# Heavy- and light-chain changes at the sulfur carrier subunit of molybdopterin synthase

The target was the sulfur carrier subunit of molybdopterin synthase from Pseudomonadota, a small protein of molybdenum cofactor biosynthesis. The site addressed here poses a mixed chemical problem. Exposed aromatic and aliphatic side chains call for greasy, well-fitted partners, yet they sit among acidic residues, a lysine and a pair of arginines at the chain end. A binder has to cover the first group without leaving charges of the second unanswered.

The binder was an antibody Fv, with a heavy-chain and a light-chain variable domain. Every structure and every verdict below came from computation; nothing was measured, and whether any of these designs really binds is unknown. Residues are numbered sequentially along each chain, not by an antibody scheme.

Target sequence: MAKILYFSTLAERLGETMEEIKLPPGVEDLRGLLKMLRMRGKEWPVYLVDDRIQATVNKNFVELDAKINDQDEIGLMLTRR

Starting binder: VH: QVQLQESGAELVRPGASVKLSCKASGYDLDLLFTNWVKQRPGQGLEWIGNIIDAMYEINYNQKFKDKATLTVDKSSNTAYIQLSSPTSEDSAVYYCTRLFRARQYWGQGTTLTVSA VL: DIQLTQSPALMSASPGEKVTMTCSASSSSSSMYWYQQKPRSSPKPWIYLGTKLHSGVPARFSGSGSGTSYSLTISSMEAEDAATYYCQQIFQFLFTFGGGTKLELK

Computed backbone of the complex, before any changes:
């Protein structure tokens, strides 16, 4: 299962610090992951907008077109408040 | 669009603690992943350490662990490096860098001179 | 500890020549960066994520490689390309710089 970490202000806004999920078919990059997470409603589509997100994959800074899989540790944080 | 402003040149005596600053401009620069880099005259680049504020993490190059102290002030979006007990070996240009996505932005550098 | 070895330490090229310099890492990374530095100037970000050019970098520059081996290539040397080039790796948030390749105009 992929491990998603929500940092600092993002964790406070979403009410979560960490979760483990199995990536659905068709979620192959960070951009797709953010789109899936935004479908949860409430605070998620407010904060998980592509240009508000700084991301890491396995402790490396990446662009949002970075490929992901169920073995990855994904870090998400806001680029601005 | 990302602008980093470092403090001005410093001339200090050996042993006199010094604190250098790096301020990011604009609200959309709340990227407190700040790195500090040292370059002595005619030498290469040395990484000193970083603060990853969003992760509550501070990392140091072992060479600088007892020399440098890194801090941030979120309210002013300013990062600091304090150098303890400076010697002539600490005379260098000090750069701050920050990340936006996977791209890095560098300050102009602060020249520190430690007198003989 | 991550080690980056840049080769060659010093090289010369005439205008129009193809230039290739290398950066070898002791550990694999997804994050390799290149900088151009001229005397009395700060390093300028040049290439990020191994292959992507920073804004304003001439199209004659390219980056390639993966894993532990990366290259910076200038398809046709110009006088303004004479500089020192540093590679840099980010590995688990830790920075490591290579020793630099000084490129001189022949």
């Amino acid at each position: 299962m992929a491990k998603i970490l929500y940092f600092s202000t993002l964790a406070e806004r979403l009410g979560e610090t960490m979760e483990e999920i199995k990536l659905p078919p068709g979620v192959e990059d960070l951009r797709g992951l953010l789109k899936m997470l935004r479908m949860r409603g409430k605070e998620w589509p407010v904060y998980l907008v592509d240009d508000r997100i700084q991301a890491t994959v396995n402790k490396n800074f990446v662009e949002l077109d970075a490929k992901i899989n169920d073995q990855d540790e994904i870090g998400l944080m806001l680029t601005r408040r | 669009q990302v602008q980093l402003q470092e403090s001005g040149a410093e001339l200090v005596r050996p042993g006199a603690s010094v604190k250098l600053s790096c301020k990011a401009s604009g609200y959309d620069l709340d990227l407190l992943f700040t790195n500090w880099v040292k370059q002595r005259p005619g030498q290469g680049l040395e990484w000193i350490g970083n603060i990853i504020d969003a992760m509550y993490e501070i990392n140091y190059n072992q060479k600088f662990k007892d020399k440098a102290t890194l801090t941030v002030d979120k309210s002013s979006n300013t990062a600091y490096i304090q150098l303890s007990s400076p010697t002539s070996e600490d005379s260098a240009v000090y750069y701050c860098t920050r990340l936006f996505r996977a791209r890095q932005y560098w300050g102009q550098g602060t020249t520190l001179t430690v007198s003989a | 500890d991550i080690q980056l070895t840049q080769s060659p330490a010093l090289m010369s090229a005439s205008p129009g020549e193809k230039v290739t310099m290398t950066c070898s890492a002791s550990s694999s990374s997804s994050s390799m960066y290149w900088y151009q530095q001229k005397p009395r100037s700060s390093p300028k970000p040049w290439i990020y994520l191994g292959t992507k050019l920073h804004s304003g970098v001439p199209a004659r520059f390219s980056g390639s490689g993966s894993g532990t081996s990366y290259s910076l290539t200038i398809s046709s040397m110009e006088a303004e390309d004479a500089a020192t080039y540093y590679c840099q790796q980010i590995f688990q948030f830790l920075f490591t710089f290579g020793g630099g390749t000084k490129l001189e105009l022949k």

In the starting model, heavy-chain Phe33 and Leu99 and light-chain Phe93 gathered around target Phe61, while heavy-chain Met55 lay against target Phe7 and Met77. Heavy-chain Arg101 hydrogen-bonded through its side chain to the backbone of target Asp50 and Ile53. Light-chain Lys52 paired with target Asp65. Each step below changed the parent sequence, meaning the best design up to that point.

## Step 1: heavy-chain p.Ala102Val

Ala102 sat in CDR-H3, against target Val62 and Glu63. The change added two methyl groups. Affinity annotation (heavy-chain p.Ala102Val): no predicted departure from the parent sequence, which was kept.

Val102 held both contacts and also reached target Phe61, but Ala54 lost its contact with Met77 and Arg101 its contact with Leu64. The gain and the losses may have offset each other.

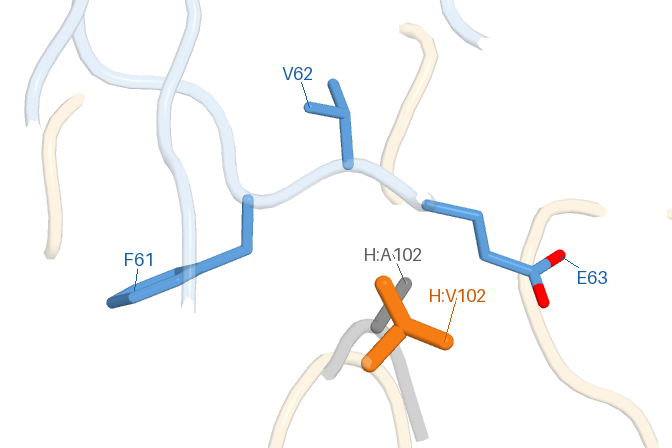
Heavy-chain p.Ala102Val near target Phe61, Val62 and Glu63, with the old side chain gray, the new one orange and the target's residues blue. Throughout, dashed lines are the polar contacts of just the one model drawn; some don't hold up in repeat predictions, and the text doesn't count them.

## Step 2: heavy-chain p.Leu31Asp/p.Leu32Phe

Both leucines were in CDR-H1. Leu31 only grazed target Thr79, and Leu32 had no lasting contact. In comparison to the parent sequence, the binder carrying heavy-chain p.Leu31Asp/p.Leu32Phe showed a large predicted loss of affinity, so neither change was carried forward.

The model could not place either new side chain reliably, so there were no contacts to interpret. Swapping a greasy side chain for a charged one at position 31 was a plausible cause, but the pair was not separated here.

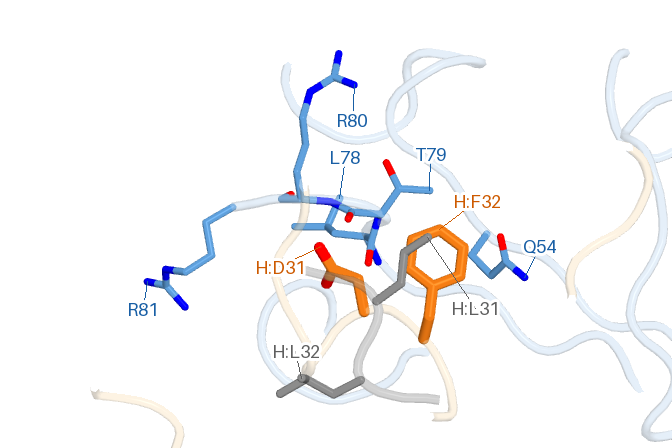
Heavy-chain p.Leu31Asp/p.Leu32Phe laid onto the earlier design's pose, with target Gln54, Leu78, Thr79, Arg80 and Arg81.

## Step 3: light-chain p.Tyr48Arg

Tyr48 was a framework residue whose ring lightly touched target Glu63. Arginine offered that acid a positive charge. Light-chain p.Tyr48Arg: a worse binder, by prediction. The tyrosine stayed.

Arg48 did form a salt bridge with Glu63. That contact alone does not explain the decline; perhaps the new charge pair did not repay the loss of the aromatic ring.

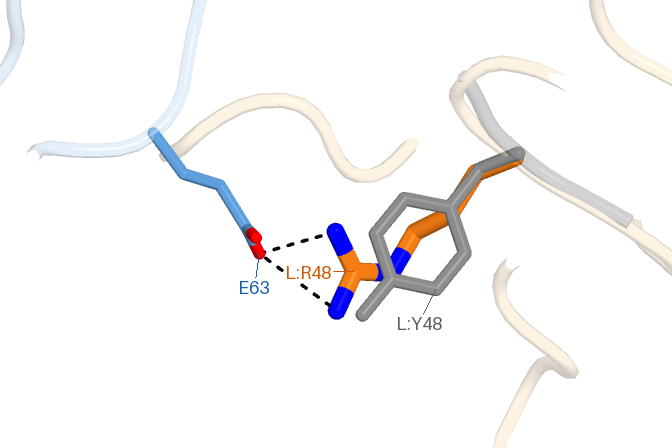
Light-chain p.Tyr48Arg beside target Glu63.

## Step 4: heavy-chain p.Leu29Ile/p.Phe33Leu with light-chain p.Ser30Val

Heavy-chain Leu29 and Phe33 were in CDR-H1, the first brushing target Thr79 and the second lying against Phe61. Light-chain Ser30, in CDR-L1, came near target Asn60. Affinity annotation (heavy-chain p.Leu29Ile/p.Phe33Leu, light-chain p.Ser30Val): predicted improvement over the parent sequence. All three changes entered the new parent.

Leu33 still covered Phe61, Ile29 had no lasting contact, and Val30 touched Asn60 as lightly as serine had. A smaller side chain against Phe61 may have fitted better, but the gain belongs to the three changes together.

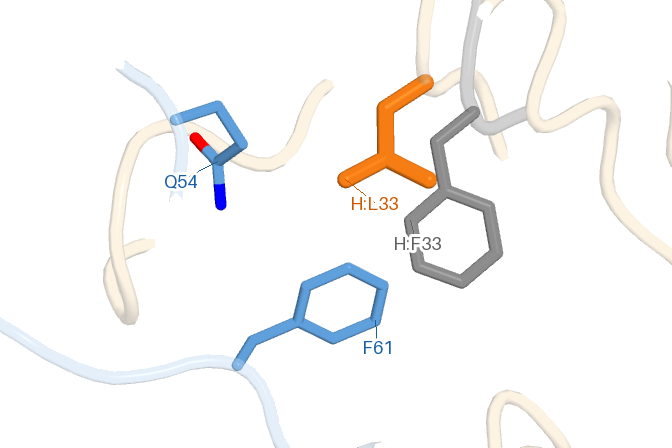
Heavy-chain p.Phe33Leu near target Gln54 and Phe61.

## Step 5: heavy-chain p.Met55Leu/p.Phe100Tyr

Met55, in CDR-H2, lay against target Phe7 and Met77; Phe100, in CDR-H3, covered Thr79. In comparison to the parent sequence, the binder carrying heavy-chain p.Met55Leu/p.Phe100Tyr showed a large predicted loss of affinity. Met55 and Phe100 were retained.

Leu55 kept Phe7 but lost Met77. Tyr100 kept Thr79 and added Gln54, and Lys52 of the light chain gained a salt bridge with Glu63. Arg101, however, let go of Glu63 and Leu64. The shorter reach of leucine may have contributed, though the two changes cannot be told apart.

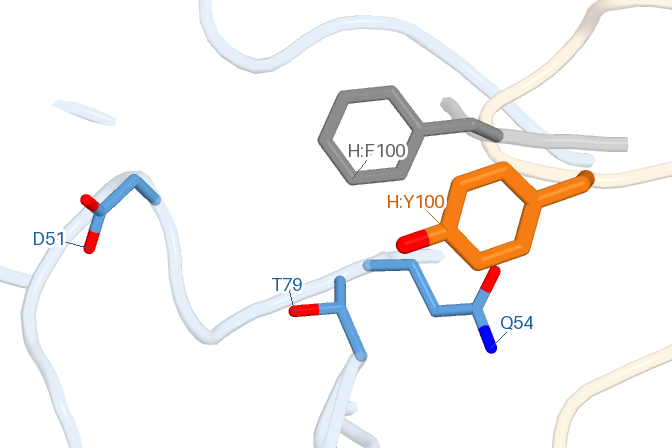
Heavy-chain p.Phe100Tyr near target Asp51, Gln54 and Thr79.

## Step 6: heavy-chain p.Ile29Val

Ile29, acquired in step 4, had no lasting target contact. Valine shortened it by one methylene. Heavy-chain p.Ile29Val: no predicted change in binding. Isoleucine remained.

Val29 grazed Thr79, and the neighboring Asp30 gained a backbone-to-backbone hydrogen bond with that residue. The two side chains are so alike, and so marginal to the contact, that a neutral result seems reasonable.

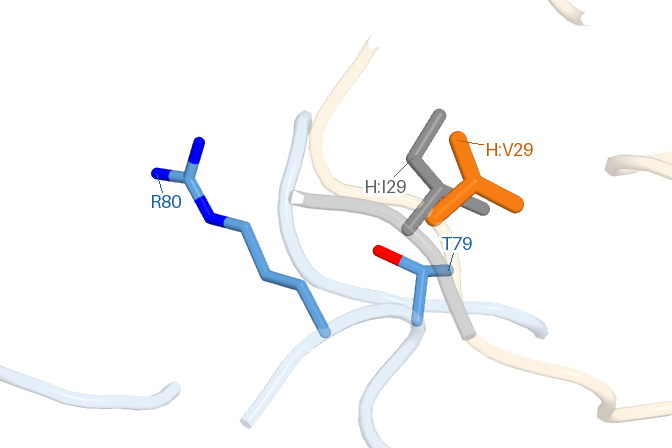
Heavy-chain p.Ile29Val near target Thr79 and Arg80.

## Step 7: heavy-chain p.Asp30Glu

Asp30, in CDR-H1, formed a salt bridge with target Arg81. Glutamate kept the negative charge on a longer side chain. Affinity annotation (heavy-chain p.Asp30Glu): predicted improvement over the parent sequence. Glu30 was carried forward.

The salt bridge persisted. Around it, the Asp28 side chain bonded to the backbone of Arg81, the Leu31 backbone bonded to Gln54, and Met55 reached Phe61. Ala54 lost Met77, and light-chain Phe93 lost Thr56 and Lys59. The extra length may have let the acid meet Arg81 while the rest of the loop settled closer.

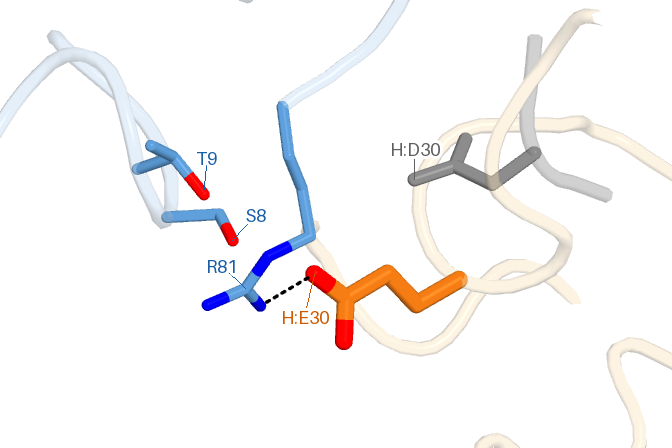
Heavy-chain p.Asp30Glu near target Ser8, Thr9 and Arg81, with the old binder laid onto the new pose.

## Step 8: heavy-chain p.Ala102Val, in the new parent

Ala102 again lay against target Val62 and Glu63, now in a different surrounding. In comparison to the parent sequence, the binder carrying heavy-chain p.Ala102Val showed a predicted loss of affinity. Alanine was kept.

Val102 held the same two contacts, but the Asp28 bond to Arg81, the Met55 contact with Phe61 and the Arg103 salt bridge with Glu63 were gone. The added bulk may have been less tolerable in this parent than in the starting one, where it was neutral.

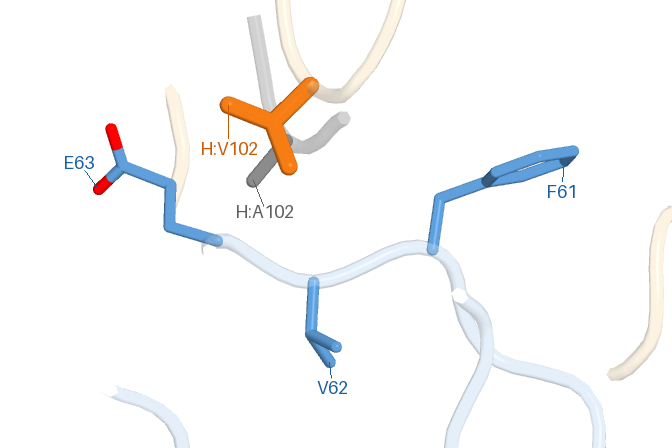
Heavy-chain p.Ala102Val in the step 7 parent, near target Phe61, Val62 and Glu63.

## Step 9: heavy-chain p.Ala54Phe

Ala54, in CDR-H2, only skimmed target Phe7 and Ser8. Phenylalanine put a large ring there. Heavy-chain p.Ala54Phe: a far worse binder, as modelled. The change was dropped.

Phe54 lay against Phe7, Phe61 and Met77, an apparently rich set of contacts. Met55, though, lost Phe61 and Met77, so the ring probably took over its neighbor's place rather than adding to it.

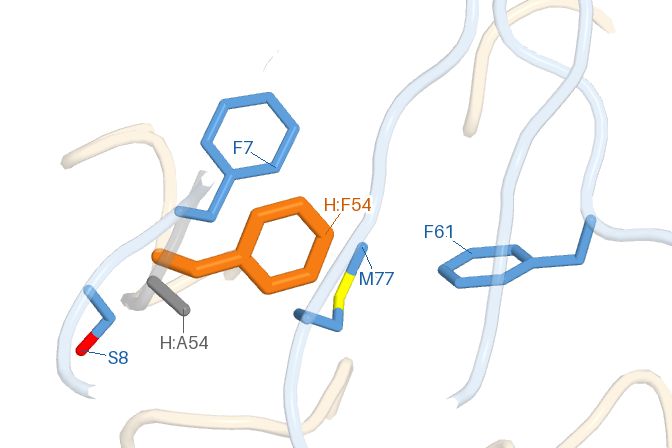
Heavy-chain p.Ala54Phe near target Phe7, Ser8, Phe61 and Met77.

## Step 10: heavy-chain p.Leu33Met

Leu33, acquired in step 4, covered target Phe61. Methionine is longer and more flexible. Affinity annotation (heavy-chain p.Leu33Met): predicted decline from the parent sequence. Leucine stayed.

Met33 still touched Phe61 and Ile52 joined it, while Met55 lost that ring. The longer side chain may have crowded Met55.

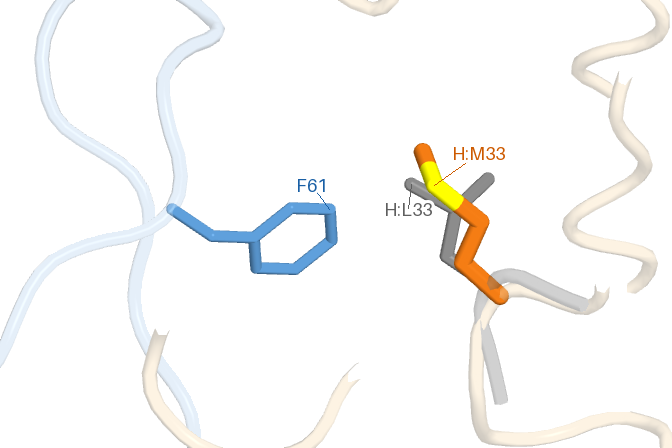
Heavy-chain p.Leu33Met beside target Phe61.

## Step 11: heavy-chain p.Met55Ile

Met55 now touched target Phe7, Phe61 and Met77 together. In comparison to the parent sequence, the binder carrying heavy-chain p.Met55Ile showed a large predicted loss of affinity. Methionine was retained.

Ile55 kept only Phe7. A shorter, branched side chain probably could not span all three partners, and light-chain Phe93 gaining Thr56 did not make up for it.

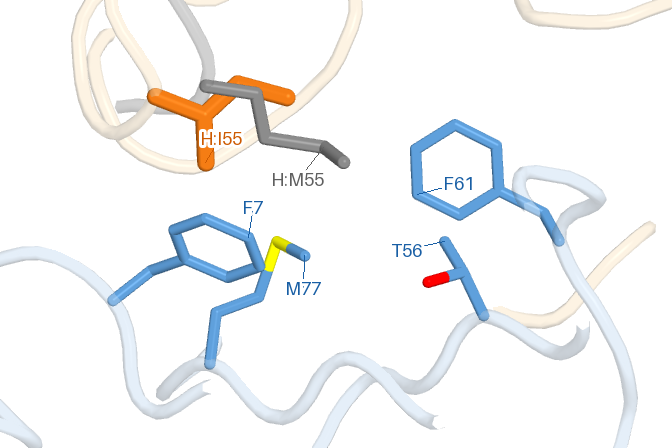
Heavy-chain p.Met55Ile near target Phe7, Thr56, Phe61 and Met77.

## Step 12: heavy-chain p.Tyr27Leu/p.Phe100Ser with light-chain p.Tyr48Val

Heavy-chain Tyr27 covered target Thr79 and Arg80, Phe100 covered Thr79, and light-chain Tyr48 lay against Glu63. Heavy-chain p.Tyr27Leu/p.Phe100Ser with light-chain p.Tyr48Val: a far worse binder, by prediction. None of the three was carried forward.

Leu27 and Val48 had no lasting contact, and Ser100 barely met Gln54. Arg101 also lost its bond to the Ile53 backbone. Removing three aromatic rings at once probably stripped away too much contact surface; their shares are unknown.

## Step 13: heavy-chain p.Arg103Lys

Arg103, in CDR-H3, formed a salt bridge with target Glu63. Lysine kept the positive charge. Affinity annotation (heavy-chain p.Arg103Lys): no predicted departure from the parent sequence, which stood.

Lys103 showed no lasting target contact. The salt bridge therefore seemed to contribute little in this setting.

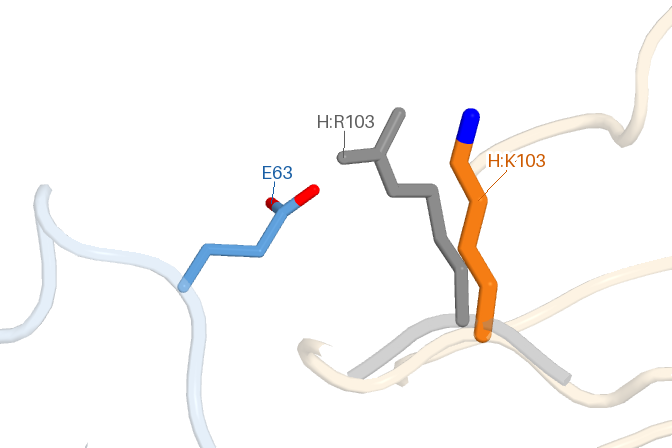
Heavy-chain p.Arg103Lys beside target Glu63.

## Step 14: heavy-chain p.Tyr27Arg/p.Asp28Trp

Tyr27 lay against target Thr79 and Arg80. Asp28 formed a salt bridge with Arg81 and bonded to its backbone. In comparison to the parent sequence, the binder carrying heavy-chain p.Tyr27Arg/p.Asp28Trp showed a predicted loss of affinity. Both original residues were kept.

Arg27 stood close to Arg80, like charge beside like charge, and Trp28 merely grazed Thr79. Losing an acid and adding a base near two arginines is a sensible explanation for the pair, not for either change alone.

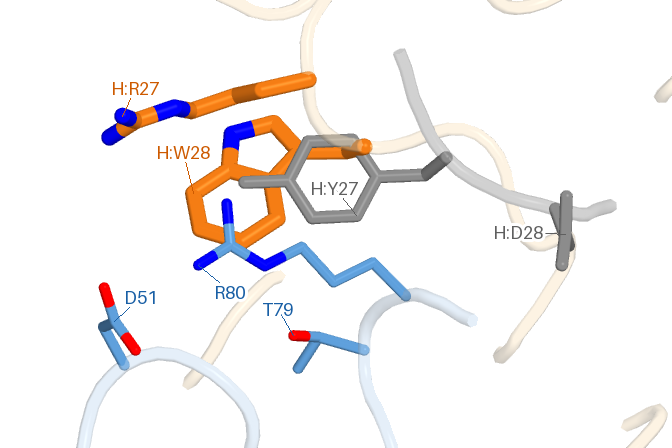
Heavy-chain p.Tyr27Arg/p.Asp28Trp near target Asp51, Thr79 and Arg80, with the old binder laid onto the new pose.

## Step 15: heavy-chain p.Ala54Gly/p.Arg101Lys

Ala54 skimmed target Phe7 and Ser8. Arg101 bonded through its side chain to the backbone of Asp50 and Ile53 and lay against Leu64. Heavy-chain p.Ala54Gly/p.Arg101Lys: a far worse binder, as modelled. The pair was set aside.

Gly54 barely met Ser8. Lys101 bonded to the Asp51 backbone instead, and its own backbone bonded to Gln54. Lysine has fewer hydrogen-bonding groups than arginine, which may explain part of the loss, but glycine's share was not isolated.

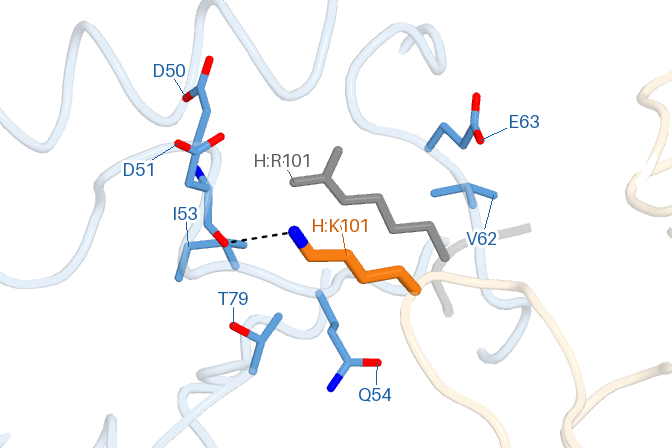
Heavy-chain p.Arg101Lys near target Asp50, Asp51, Ile53, Gln54, Val62, Glu63 and Thr79.

## Step 16: heavy-chain p.Leu33Phe with light-chain p.Tyr48Leu

Leu33 covered target Phe61, and light-chain Tyr48 lay against Glu63. The first change restored the starting residue. Affinity annotation (heavy-chain p.Leu33Phe, light-chain p.Tyr48Leu): large predicted decline from the parent sequence. Neither was adopted.

Phe33 still touched Phe61, but Leu48 only grazed Glu63. Asp28 lost its bond to the Arg81 backbone, and Leu31 its backbone bond to Gln54. The bulkier ring may have disturbed the loop, though the loss of Tyr48 is an equally open explanation.

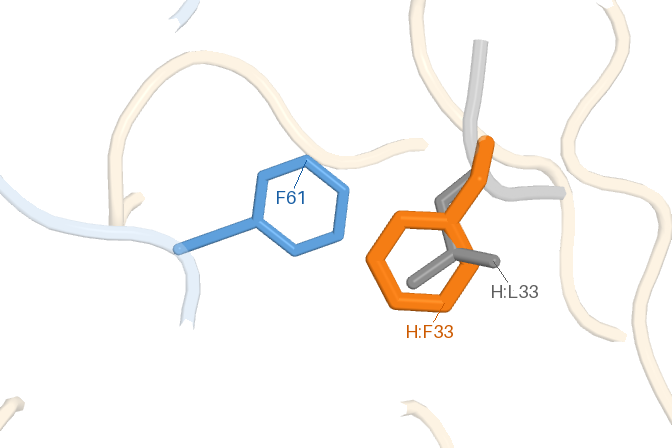
Heavy-chain p.Leu33Phe beside target Phe61.

## Step 17: heavy-chain p.Leu32Phe/p.Leu99Met

Leu32, in CDR-H1, had no lasting target contact; Leu99, in CDR-H3, covered Phe61. In comparison to the parent sequence, the binder carrying heavy-chain p.Leu32Phe/p.Leu99Met showed a predicted gain in affinity. Both changes joined the parent.

Phe32 now lay against Gln54 and Thr79, and Met99 kept Phe61. The larger ring plausibly filled space that leucine had left unused, but the credit is shared.

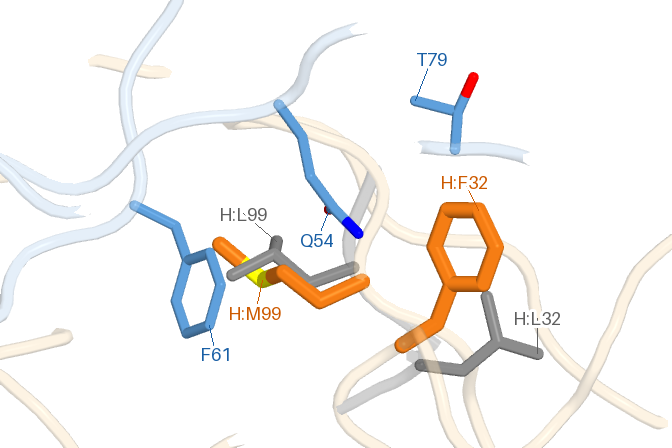
Heavy-chain p.Leu32Phe/p.Leu99Met near target Gln54, Phe61 and Thr79.

## Step 18: heavy-chain p.Leu31Asp/p.Phe100His

Leu31 lay against target Arg80 and bonded through its backbone to Gln54; Phe100 covered Thr79. Heavy-chain p.Leu31Asp/p.Phe100His: a far worse binder, by prediction. The parent was left unchanged.

Asp31 barely met Gln54 and Met77. His100 bonded to Gln54 and touched Phe61, and Glu57 gained a salt bridge with Lys59. Against that, Glu30 lost its salt bridge with Arg81, and Met99 lost Phe61. Two greasy side chains had given way to more polar ones, which may not have suited this surface.

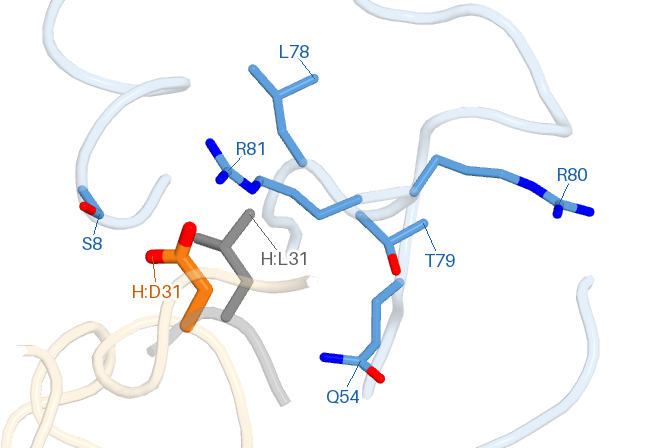
Heavy-chain p.Leu31Asp near target Ser8, Gln54, Leu78, Thr79, Arg80 and Arg81.

## The best design

The best design was the parent produced in step 17. It carried heavy-chain p.Leu29Ile/p.Asp30Glu/p.Leu32Phe/p.Leu33Leu's predecessor change p.Phe33Leu/p.Leu99Met and light-chain p.Ser30Val, and its predicted affinity was far better than that of the starting binder.

Final binder: VH: QVQLQESGAELVRPGASVKLSCKASGYDIELFLTNWVKQRPGQGLEWIGNIIDAMYEINYNQKFKDKATLTVDKSSNTAYIQLSSPTSEDSAVYYCTRMFRARQYWGQGTTLTVSA VL: DIQLTQSPALMSASPGEKVTMTCSASSSSVSMYWYQQKPRSSPKPWIYLGTKLHSGVPARFSGSGSGTSYSLTISSMEAEDAATYYCQQIFQFLFTFGGGTKLELK

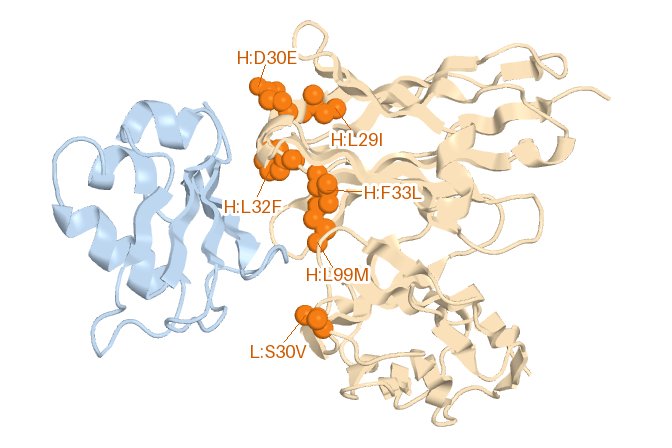
The whole final complex, with the target pale blue, the binder pale orange and the side chains that differ from the start as orange spheres.

## What this target wants from a binderThe predictions favored a close-fitting greasy core around target Phe61, Phe7 and Met77. For clarity, the full set of changes in the best design was heavy-chain p.Leu29Ile/p.Asp30Glu/p.Leu32Phe/p.Phe33Leu/p.Leu99Met and light-chain p.Ser30Val.

Heavy-chain Met55 was central to that core. Isoleucine alone was predicted to be far worse, and leucine failed alongside another change, so a long, unbranched side chain looks preferable. Position 54 should stay small enough to leave Met55 its room: phenylalanine was strongly disfavored, while glycine was tested only with Arg101Lys. At position 33, leucine was favored over methionine; its advantage over phenylalanine rests on combined changes. Methionine at position 99 suited Phe61 in the best design, though it arrived together with Phe32.

Near target Arg80 and Arg81, acidic side chains at heavy-chain positions 28 and 30 made sense. Glutamate at 30 was favored over aspartate on its own evidence, whereas the case for Asp28 and for Tyr27 comes from combined changes. An acid is not welcome everywhere near those arginines: both designs with Asp31 were predicted to be far worse, each with a second change, so leucine is the safer choice there.

Phe100 should probably remain aromatic and nonpolar, since tyrosine, serine and histidine all appeared in far worse combinations. Arg101 is best kept for its bonds to the target backbone, again with the doubt of a paired change. Arg103 tolerated lysine, so its salt bridge with Glu63 looks dispensable. Ala102 gained nothing from valine, which was neutral in one parent and worse in another.

On the light chain, Tyr48 is worth keeping: arginine alone was worse despite its salt bridge with Glu63, and valine and leucine appeared only in far worse combinations. Lys52 facing Asp65, and Gln92 and Phe93 near Lys59 and Phe61, completed the modelled interface but were never varied, so their importance remains open. The broader lesson is that a new contact is not in itself a gain: at this site, the predictions favored changes that left the neighboring contacts in place.